# Mutating a nanobody against a HIRAN domain-containing protein

The target is a HIRAN domain-containing protein from Hydrogenovibrio, possibly a single domain of it. The binder is a nanobody of 117 residues.

Target sequence: MKTKSLVFPVKGHYYYSAQQAYDIGLLRPETPITLTPEPKNLQDKHAVQIWTHHFPCWLIGYVPRRKARFIGYLLEHDLIQNPALHYIRYRNQRLKLQLRVDYALPWKLRLDYWLSLLRF

Starting nanobody: QVQLQESGGGLVQAGGSLRLSCAASGSTSNIGQRGWYRQAPGKQRELVAVIYSDKTHYADSVKGRFTISRDNAKNTVYLQMDSLRPEDTAVYYCNAVEIGRRPKEYWGQGTQVTVSS

Here is the predicted structure of the unmutated complex.
């Protein structure tokens, strides 16, 4: 069984907490993060929050909508390994963040996930 | 479920002082981080100060002038603001972070601080 990686941008990180985390030097490559499902989110029931893992703990954004359902599935089954920041850039007052998530997904659970997408 | 209530805001002349309070109520046993943030008109909300464990961190703009502290018996966090300047004028919000497998943050309603020249 093979470990795979996903790299994706942080969405909504223009919100207050991401900028302040950057300003104090908290955001670096390999900074550990915590992924937290937000099932009561009014905009997306599959929403997944991204938090800095160590103190100070701040909400720095969200998993992209197109990745959120799959990331949520991995979280539900405890299949995510070492979630961390991958890339940080600040230019022209714009912060760009990417995460890296490692996981190992057994084929039976991969099939289960695909079947869950077909359920009505 | 945690509720936060700010108090102590108001109008003060430059060079003056104010002390803000933030009382927490509800299920507070897992709150591991408390902070103060502010938002001036037309600007993004910014960190003022945060306290966690035995450590504090301050925004550069308030270092040496503002002091965050807490009273665990009262579940209350304070922001002592000295040597106030007109640029400190903002709505000040307190914040609390519940630690654990799923961190969650709570915000107060905000209290206005106005510093006149």
């Amino acid at each position: 069984m093979k470990t795979k990686s996903l790299v994706f941008p942080v969405k909504g990180h223009y919100y207050y907490s991401a900028q302040q985390a950057y300003d104090i030097g908290l955001l670096r490559p390999e900074t550990p993060i915590t992924l937290t499902p937000e099932p009561k989110n009014l905009q997306d029931k599959h929403a997944v929050q991204i938090w800095t893992h160590h103190f100070p703990c701040w909400l720095i954004g969200y998993v992209p909508r197109r990745k959120a359902r799959f990331i949520g599935y991995l979280l539900e089954h405890d299949l995510i390994q070492n979630p961390a920041l991958h890339y940080i850039r600040y230019r022209n007052q714009r912060l760009k963040l990417q995460l890296r998530v490692d996981y190992a997904l057994p084929w039976k659970l991969r099939l289960d996930y695909w079947l869950s997408l077909l359920r009505f | 479920q945690v509720q936060l209530q700010e108090s102590g805001g108001g109008l003060v002349q430059a060079g003056g002082s104010l002390r803000l309070s933030c009382a927490a109520s509800g299920s507070t046993s897992n709150i591991g981080q408390r902070g103060w943030y502010r938002q001036a008109p037309g600007k993004q909300r910014e960190l003022v100060a945060v306290i966690y464990s035995d450590k504090t961190h301050y925004a550069d703009s308030v270092k040496g002038r503002f002091t965050i502290s807490r009273d665990n018996a009262k579940n209350t966090v304070y922001l002592q603001m000295d040597s106030l300047r007109p640029e400190d004028t903002a709505v000040y919000y307190c914040n609390a972070v519940e630690i654990g497998r799923r961190p969650k943050e709570y915000w107060g309603q905000g209290t206005q601080v106005t510093v006149s020249s």

The site on the target includes strand residues T34 to P37 and W51, a loop from H53 to L59, and nearby residues such as Q20, I24, L75 and D78. Numbering runs sequentially along each chain and follows no antibody scheme. All structures and outcomes here are computed, and none has been checked by experiment.

Each step mutates the working design, meaning the best nanobody so far.

## Step 1: V to G at position 97

Is this variant likely to gain or lose affinity for the target?

Prediction: It is likely to lose a great deal.

The binder's V97, in CDR3, rests against target W51. Glycine has no side chain to cover that ring and also makes the backbone more flexible. Either effect could explain why the variant has no reliable modelled placement. Valine stays.

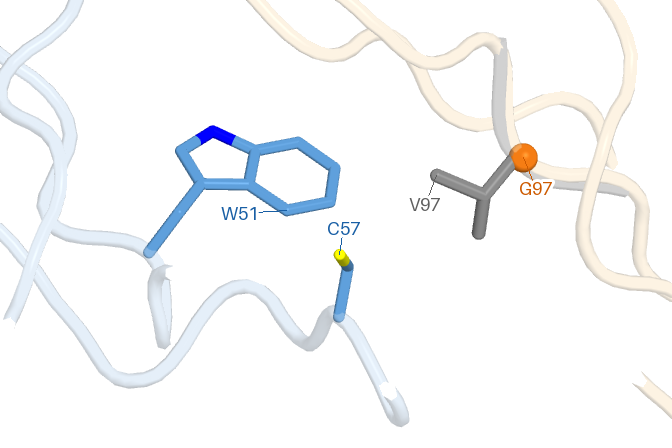
V to G at position 97 is overlaid on the earlier pose near target W51 and C57, with the old residue gray, the new one orange and the target blue. In every panel, a dashed line is a polar contact in that particular model; the text goes by what most predictions agree on, which may be fewer bonds.

## Step 2: V to F at position 97

Is the phenylalanine variant predicted to bind more strongly?

Prediction: No, it appears to bind far more weakly.

No convincing complex emerges. Since both shrinking and enlarging V97 cost so much, the space beside target W51 probably suits a compact hydrophobic group. Valine stays again.

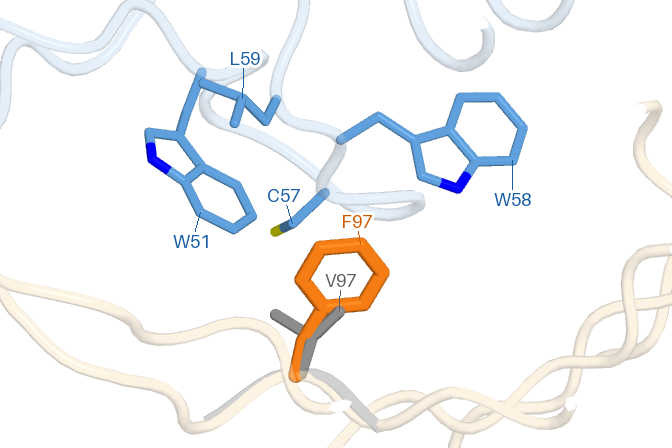
V to F at position 97 is overlaid on the earlier pose beside target W51, C57, W58 and L59.

## Step 3: Y to Q at position 52 and R to V at position 101

Can this double variant out-bind the working design?

Prediction: No, it is expected to fall far short.

Y52 in CDR2 lies against target F55 and P56, while R101 in CDR3 only grazes target T34, L75 and D78. The pair of mutations removes an aromatic ring and a positive charge. The variant cannot be placed with confidence, and this step cannot divide the blame. Both mutations are dropped.

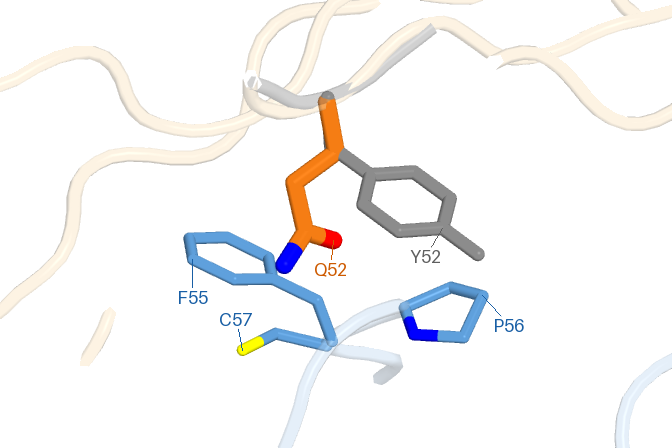
Y to Q at position 52 is overlaid on the earlier pose near target F55, P56 and C57.

## Step 4: Q to L at position 33

Would this mutation help or hurt the interaction?

Prediction: It would likely hurt badly.

Q33 in CDR1 fits against target F55, P56 and C57 and hydrogen bonds to the C57 backbone. Leucine offers similar bulk but cannot make that bond, which may be why its binding mode is unresolved. Glutamine is kept.

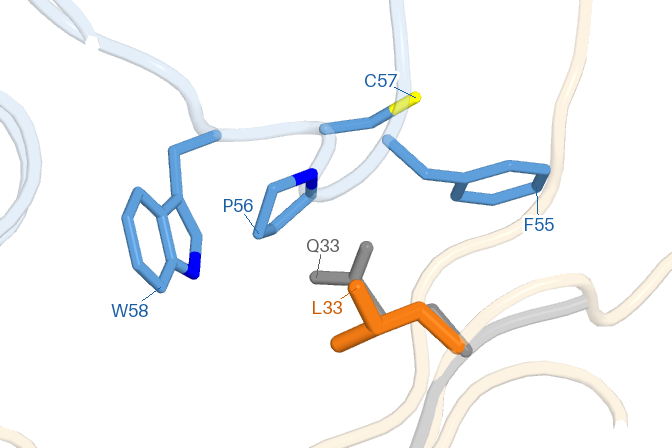
Q to L at position 33 is overlaid on the earlier pose with target F55, P56, C57 and W58.

## Step 5: R to L at position 101

Is this variant a weaker or stronger partner for the target?

Prediction: Much weaker, it appears.

The leucine variant has no trustworthy pose. R101 only brushes target T34, L75 and D78, so its contacts do not explain a loss this large, although attraction to the acidic D78 may matter. Arginine remains.

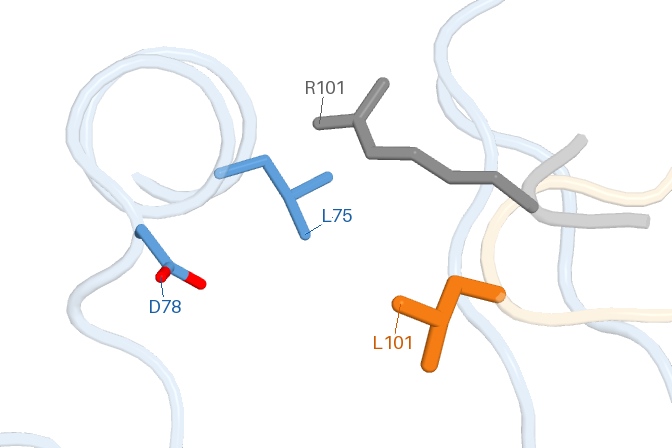
R to L at position 101 is shown with target L75 and D78.

## Step 6: Y to V at position 52

Is affinity likely to rise or fall with valine here?

Prediction: It is likely to fall sharply.

Valine is hydrophobic, but probably too short to replace the tyrosine ring against target F55 and P56. No dependable complex is available to check that idea. The starting nanobody is still the working design.

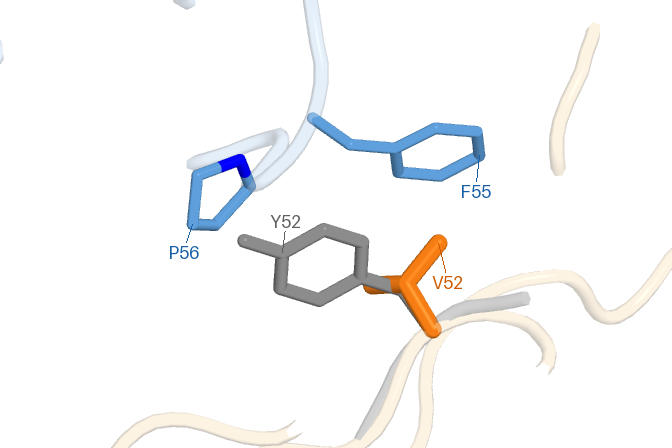
Y to V at position 52 is overlaid on the earlier pose beside target F55 and P56.

## Step 7: G to F at position 32

Is this variant predicted to bind the target more tightly?

Prediction: No, it appears comparable.

G32 in CDR1 hardly reaches target F55, whereas phenylalanine settles against it. The binder's Q33 and Y52 already contact that ring, so further coverage may add little. The mutation is not carried forward.

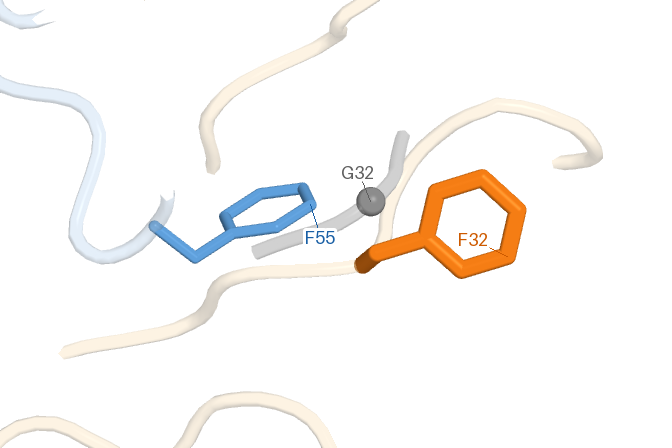
G to F at position 32 is shown with target F55.

## Step 8: Y to R at position 52

Can the arginine variant out-bind the working design?

Prediction: Yes, it is expected to.

R52 keeps the contact with target F55 and gives up P56. Elsewhere, the binder's V50 now meets both residues and its K55 meets F55, while its I99 leaves F55.

Like tyrosine, and unlike valine, arginine has a long reach and a broad, flat end. Its positive charge can also attract an aromatic face. The gain may come from this chemistry, from the neighbouring contacts, or both. R52 joins the working design.

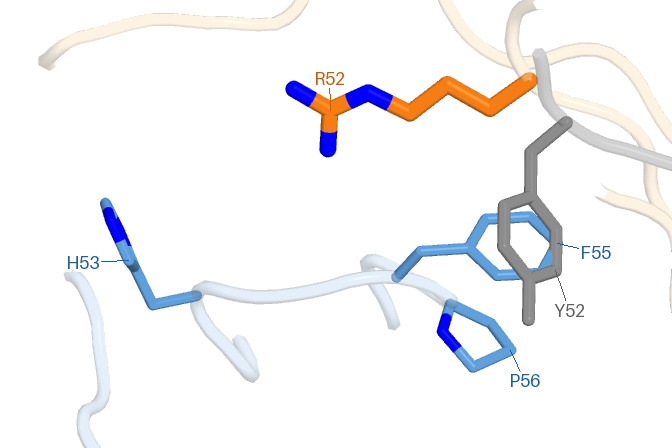
Y to R at position 52 is shown with target H53, F55 and P56.

## Step 9: R to Y at position 102

Would tyrosine here help or hurt the interaction?

Prediction: It would likely help.

Both residues at this CDR3 position lie against target T36 and P37. The partners are unchanged, so any explanation rests on the quality of the fit. Aromatic rings often stack well on proline, and tyrosine has less flexibility to lose than arginine. Y102 is carried forward.

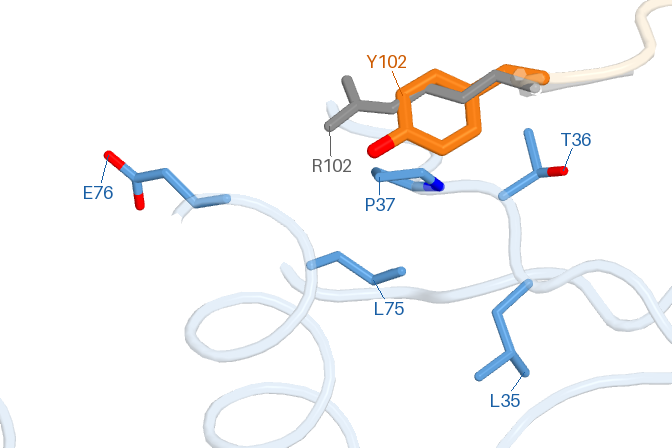
R to Y at position 102 is shown with target L35, T36, P37, L75 and E76.

## Step 10: Q to F at position 33

Does phenylalanine here make a weaker or stronger partner?

Prediction: A far weaker one, it appears.

The variant finds no well-defined position on the target. Like leucine, phenylalanine lacks the amide that bonds to the backbone of target C57. The two results suggest that hydrophobic bulk cannot substitute for this polar contact. Q33 stays.

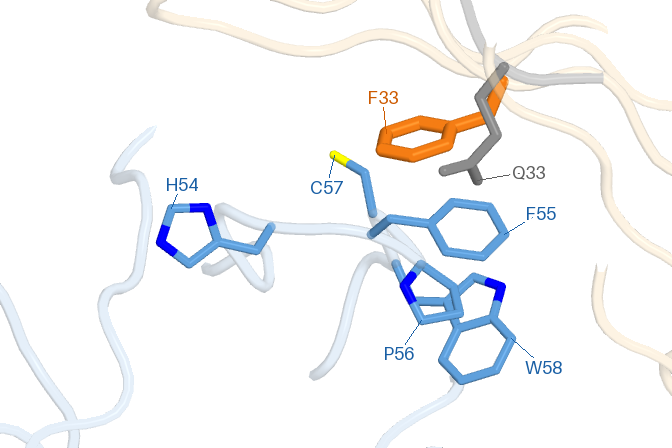
Q to F at position 33 is overlaid on the earlier pose beside target H54 through W58.

## Step 11: I to L at position 51

Is this variant likely to gain or lose affinity?

Prediction: Likely neither, as affinity probably holds.

This CDR2 residue only skims target F55, whether it is isoleucine or leucine. Swapping similar side chains at such a marginal contact plausibly changes little. I51 is retained.

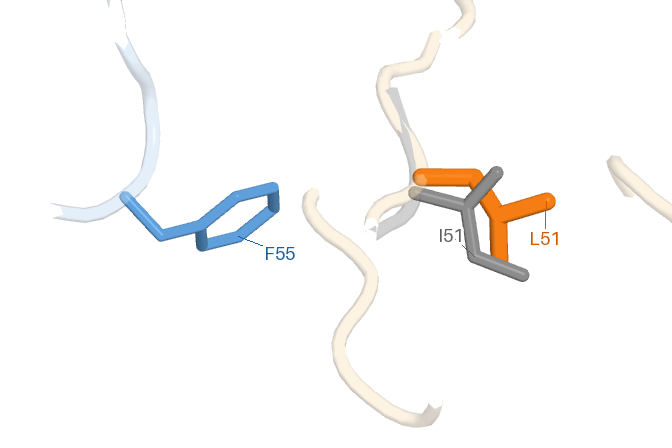
I to L at position 51 is shown with target F55.

## Step 12: R to K at position 101

Is the lysine variant predicted to bind more strongly?

Prediction: No, it looks about the same.

In the current working design, R101 forms a salt bridge with target D78 and a hydrogen bond to the backbone of target L75. Lysine keeps only the salt bridge. Set beside the earlier loss with leucine, this suggests that the positive charge matters more than the extra bond. R101 stays.

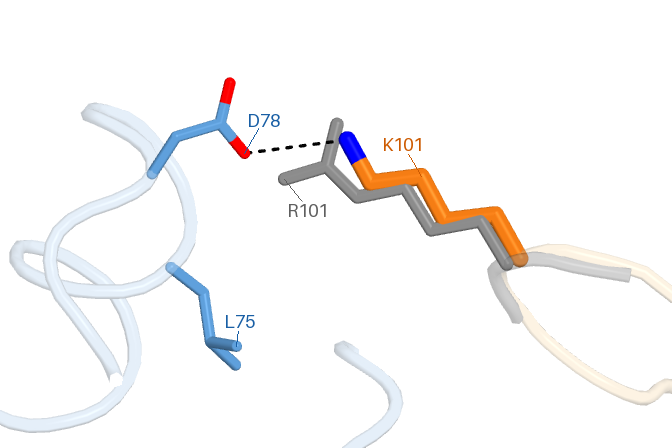
R to K at position 101 is shown with target L75 and D78.

## Step 13: H to L at position 57 and P to N at position 103

Can this double variant out-bind the working design?

Prediction: Yes, it likely can.

In CDR2, H57 contacts target I24 and F55, while L57 contacts F55 and P56, a nonpolar patch that should suit leucine. In CDR3, P103 sits against target T34, W51 and C57. N103 keeps only W51 of these, but gains a backbone hydrogen bond with target T36.

Replacing proline frees a backbone NH and relaxes the local geometry, which may permit that bond. Neither mutation is tested alone, so the credit belongs to the pair. Both enter the working design.

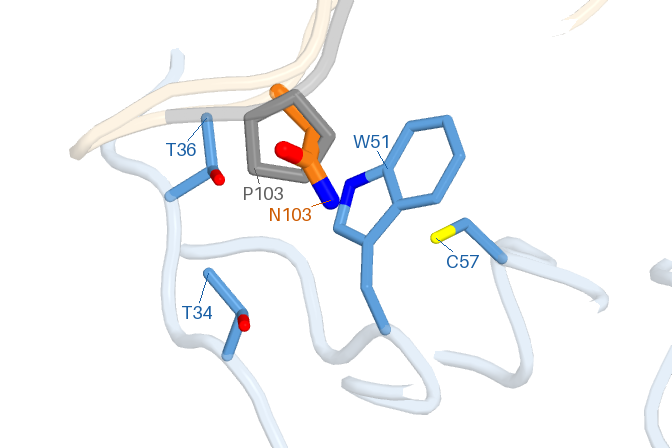
P to N at position 103 is shown with target T34, T36, W51 and C57.

## Step 14: V to I at position 97 and N to P at position 103

Would these mutations together help or hurt?

Prediction: They would likely hurt.

I97 touches target W51 just as valine does. P103 recovers its contacts with target T34 and C57, but the hydrogen bond with T36 disappears. Losing that bond is a plausible cause, though the larger isoleucine could also crowd W51. The working design keeps V97 and N103.

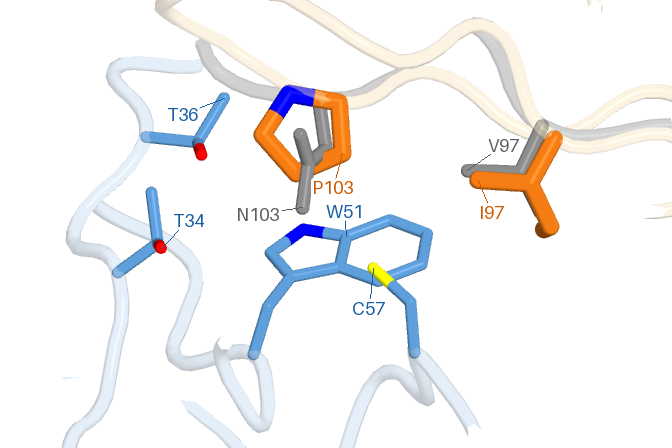
N to P at position 103 and V to I at position 97 are shown with target T34, T36, W51 and C57.

## Step 15: K to N at position 55 and E to Q at position 105

Is this double variant a weaker or stronger partner?

Prediction: Apparently neither.

Both mutations replace a charge with a neutral amide. N55 in CDR2 still meets target F55, and Q105 in CDR3 still meets target W51. In the binder's framework, Q44 gains packing and a hydrogen bond with target Y14, and the R45 backbone bonds to target S17. Meanwhile, binder Y37 loses its hydrogen bond to target W58. These shifts may cancel out, and neither mutation is adopted.

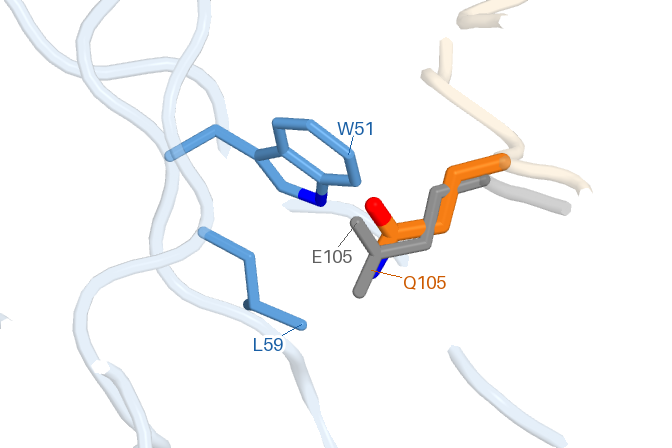
E to Q at position 105 is shown with target W51 and L59.

## Step 16: K to N at position 55

Is this mutation alone likely to raise or lower affinity?

Prediction: Likely neither, with affinity expected to hold.

Asparagine lies against target F55 as lysine does, so this contact seems to need neither lysine's length nor its charge. K55 stays.

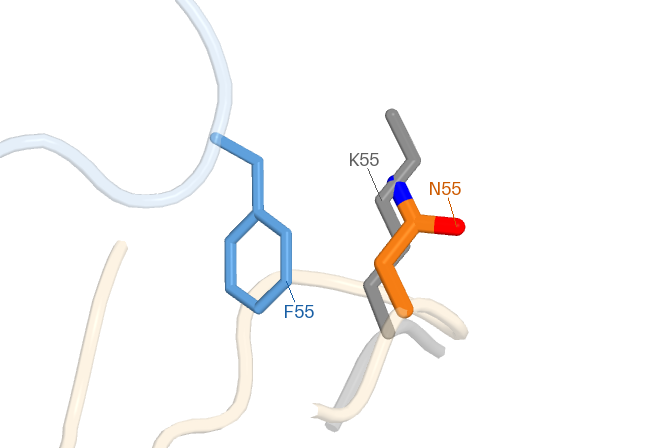
K to N at position 55 is shown with target F55.

## The final design

The best design is the one from step 13, which has a confidently modelled interface and is predicted to be far better than the start. It carries Y to R at position 52, H to L at position 57, R to Y at position 102 and P to N at position 103.

Final nanobody: QVQLQESGGGLVQAGGSLRLSCAASGSTSNIGQRGWYRQAPGKQRELVAVIRSDKTLYADSVKGRFTISRDNAKNTVYLQMDSLRPEDTAVYYCNAVEIGRYNKEYWGQGTQVTVSS

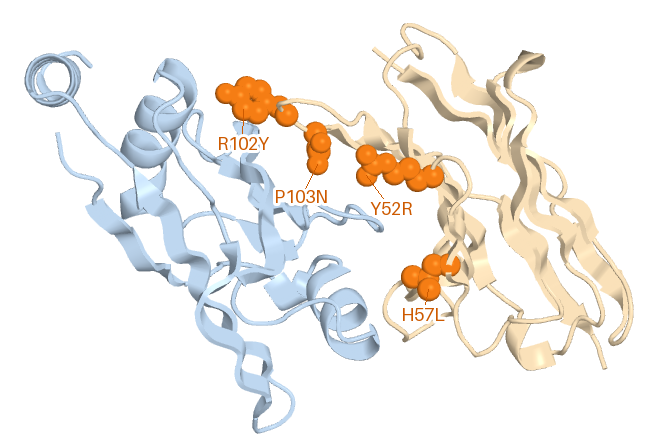
The final complex is shown with the target pale blue, the binder pale orange and the side chains that differ from the start as orange spheres.

## What this target wants from a binder

Around target F55, P56 and C57, the predictions favor glutamine at binder position 33 for its bond to the target backbone, and arginine at 52 against the aromatic ring. Binder V50 and L57 add nonpolar packing, while framework residues Y37 and L47 engage target W58.

Along the target's strands, they favor a compact valine at binder position 97 against W51 and tyrosine at 102 over T36 and P37. Asparagine at 103, with its backbone hydrogen bond, is favored in combination with leucine at 57. Opposite target D78, they favor a positive charge at 101, from either arginine or lysine.

The predictions argue against leucine or phenylalanine at 33, valine at 52, glycine or phenylalanine at 97, and an uncharged residue such as leucine at 101. The mutations tried at 32, 51, 55 and 105 appear tolerated but bring no predicted gain, even where they add contact.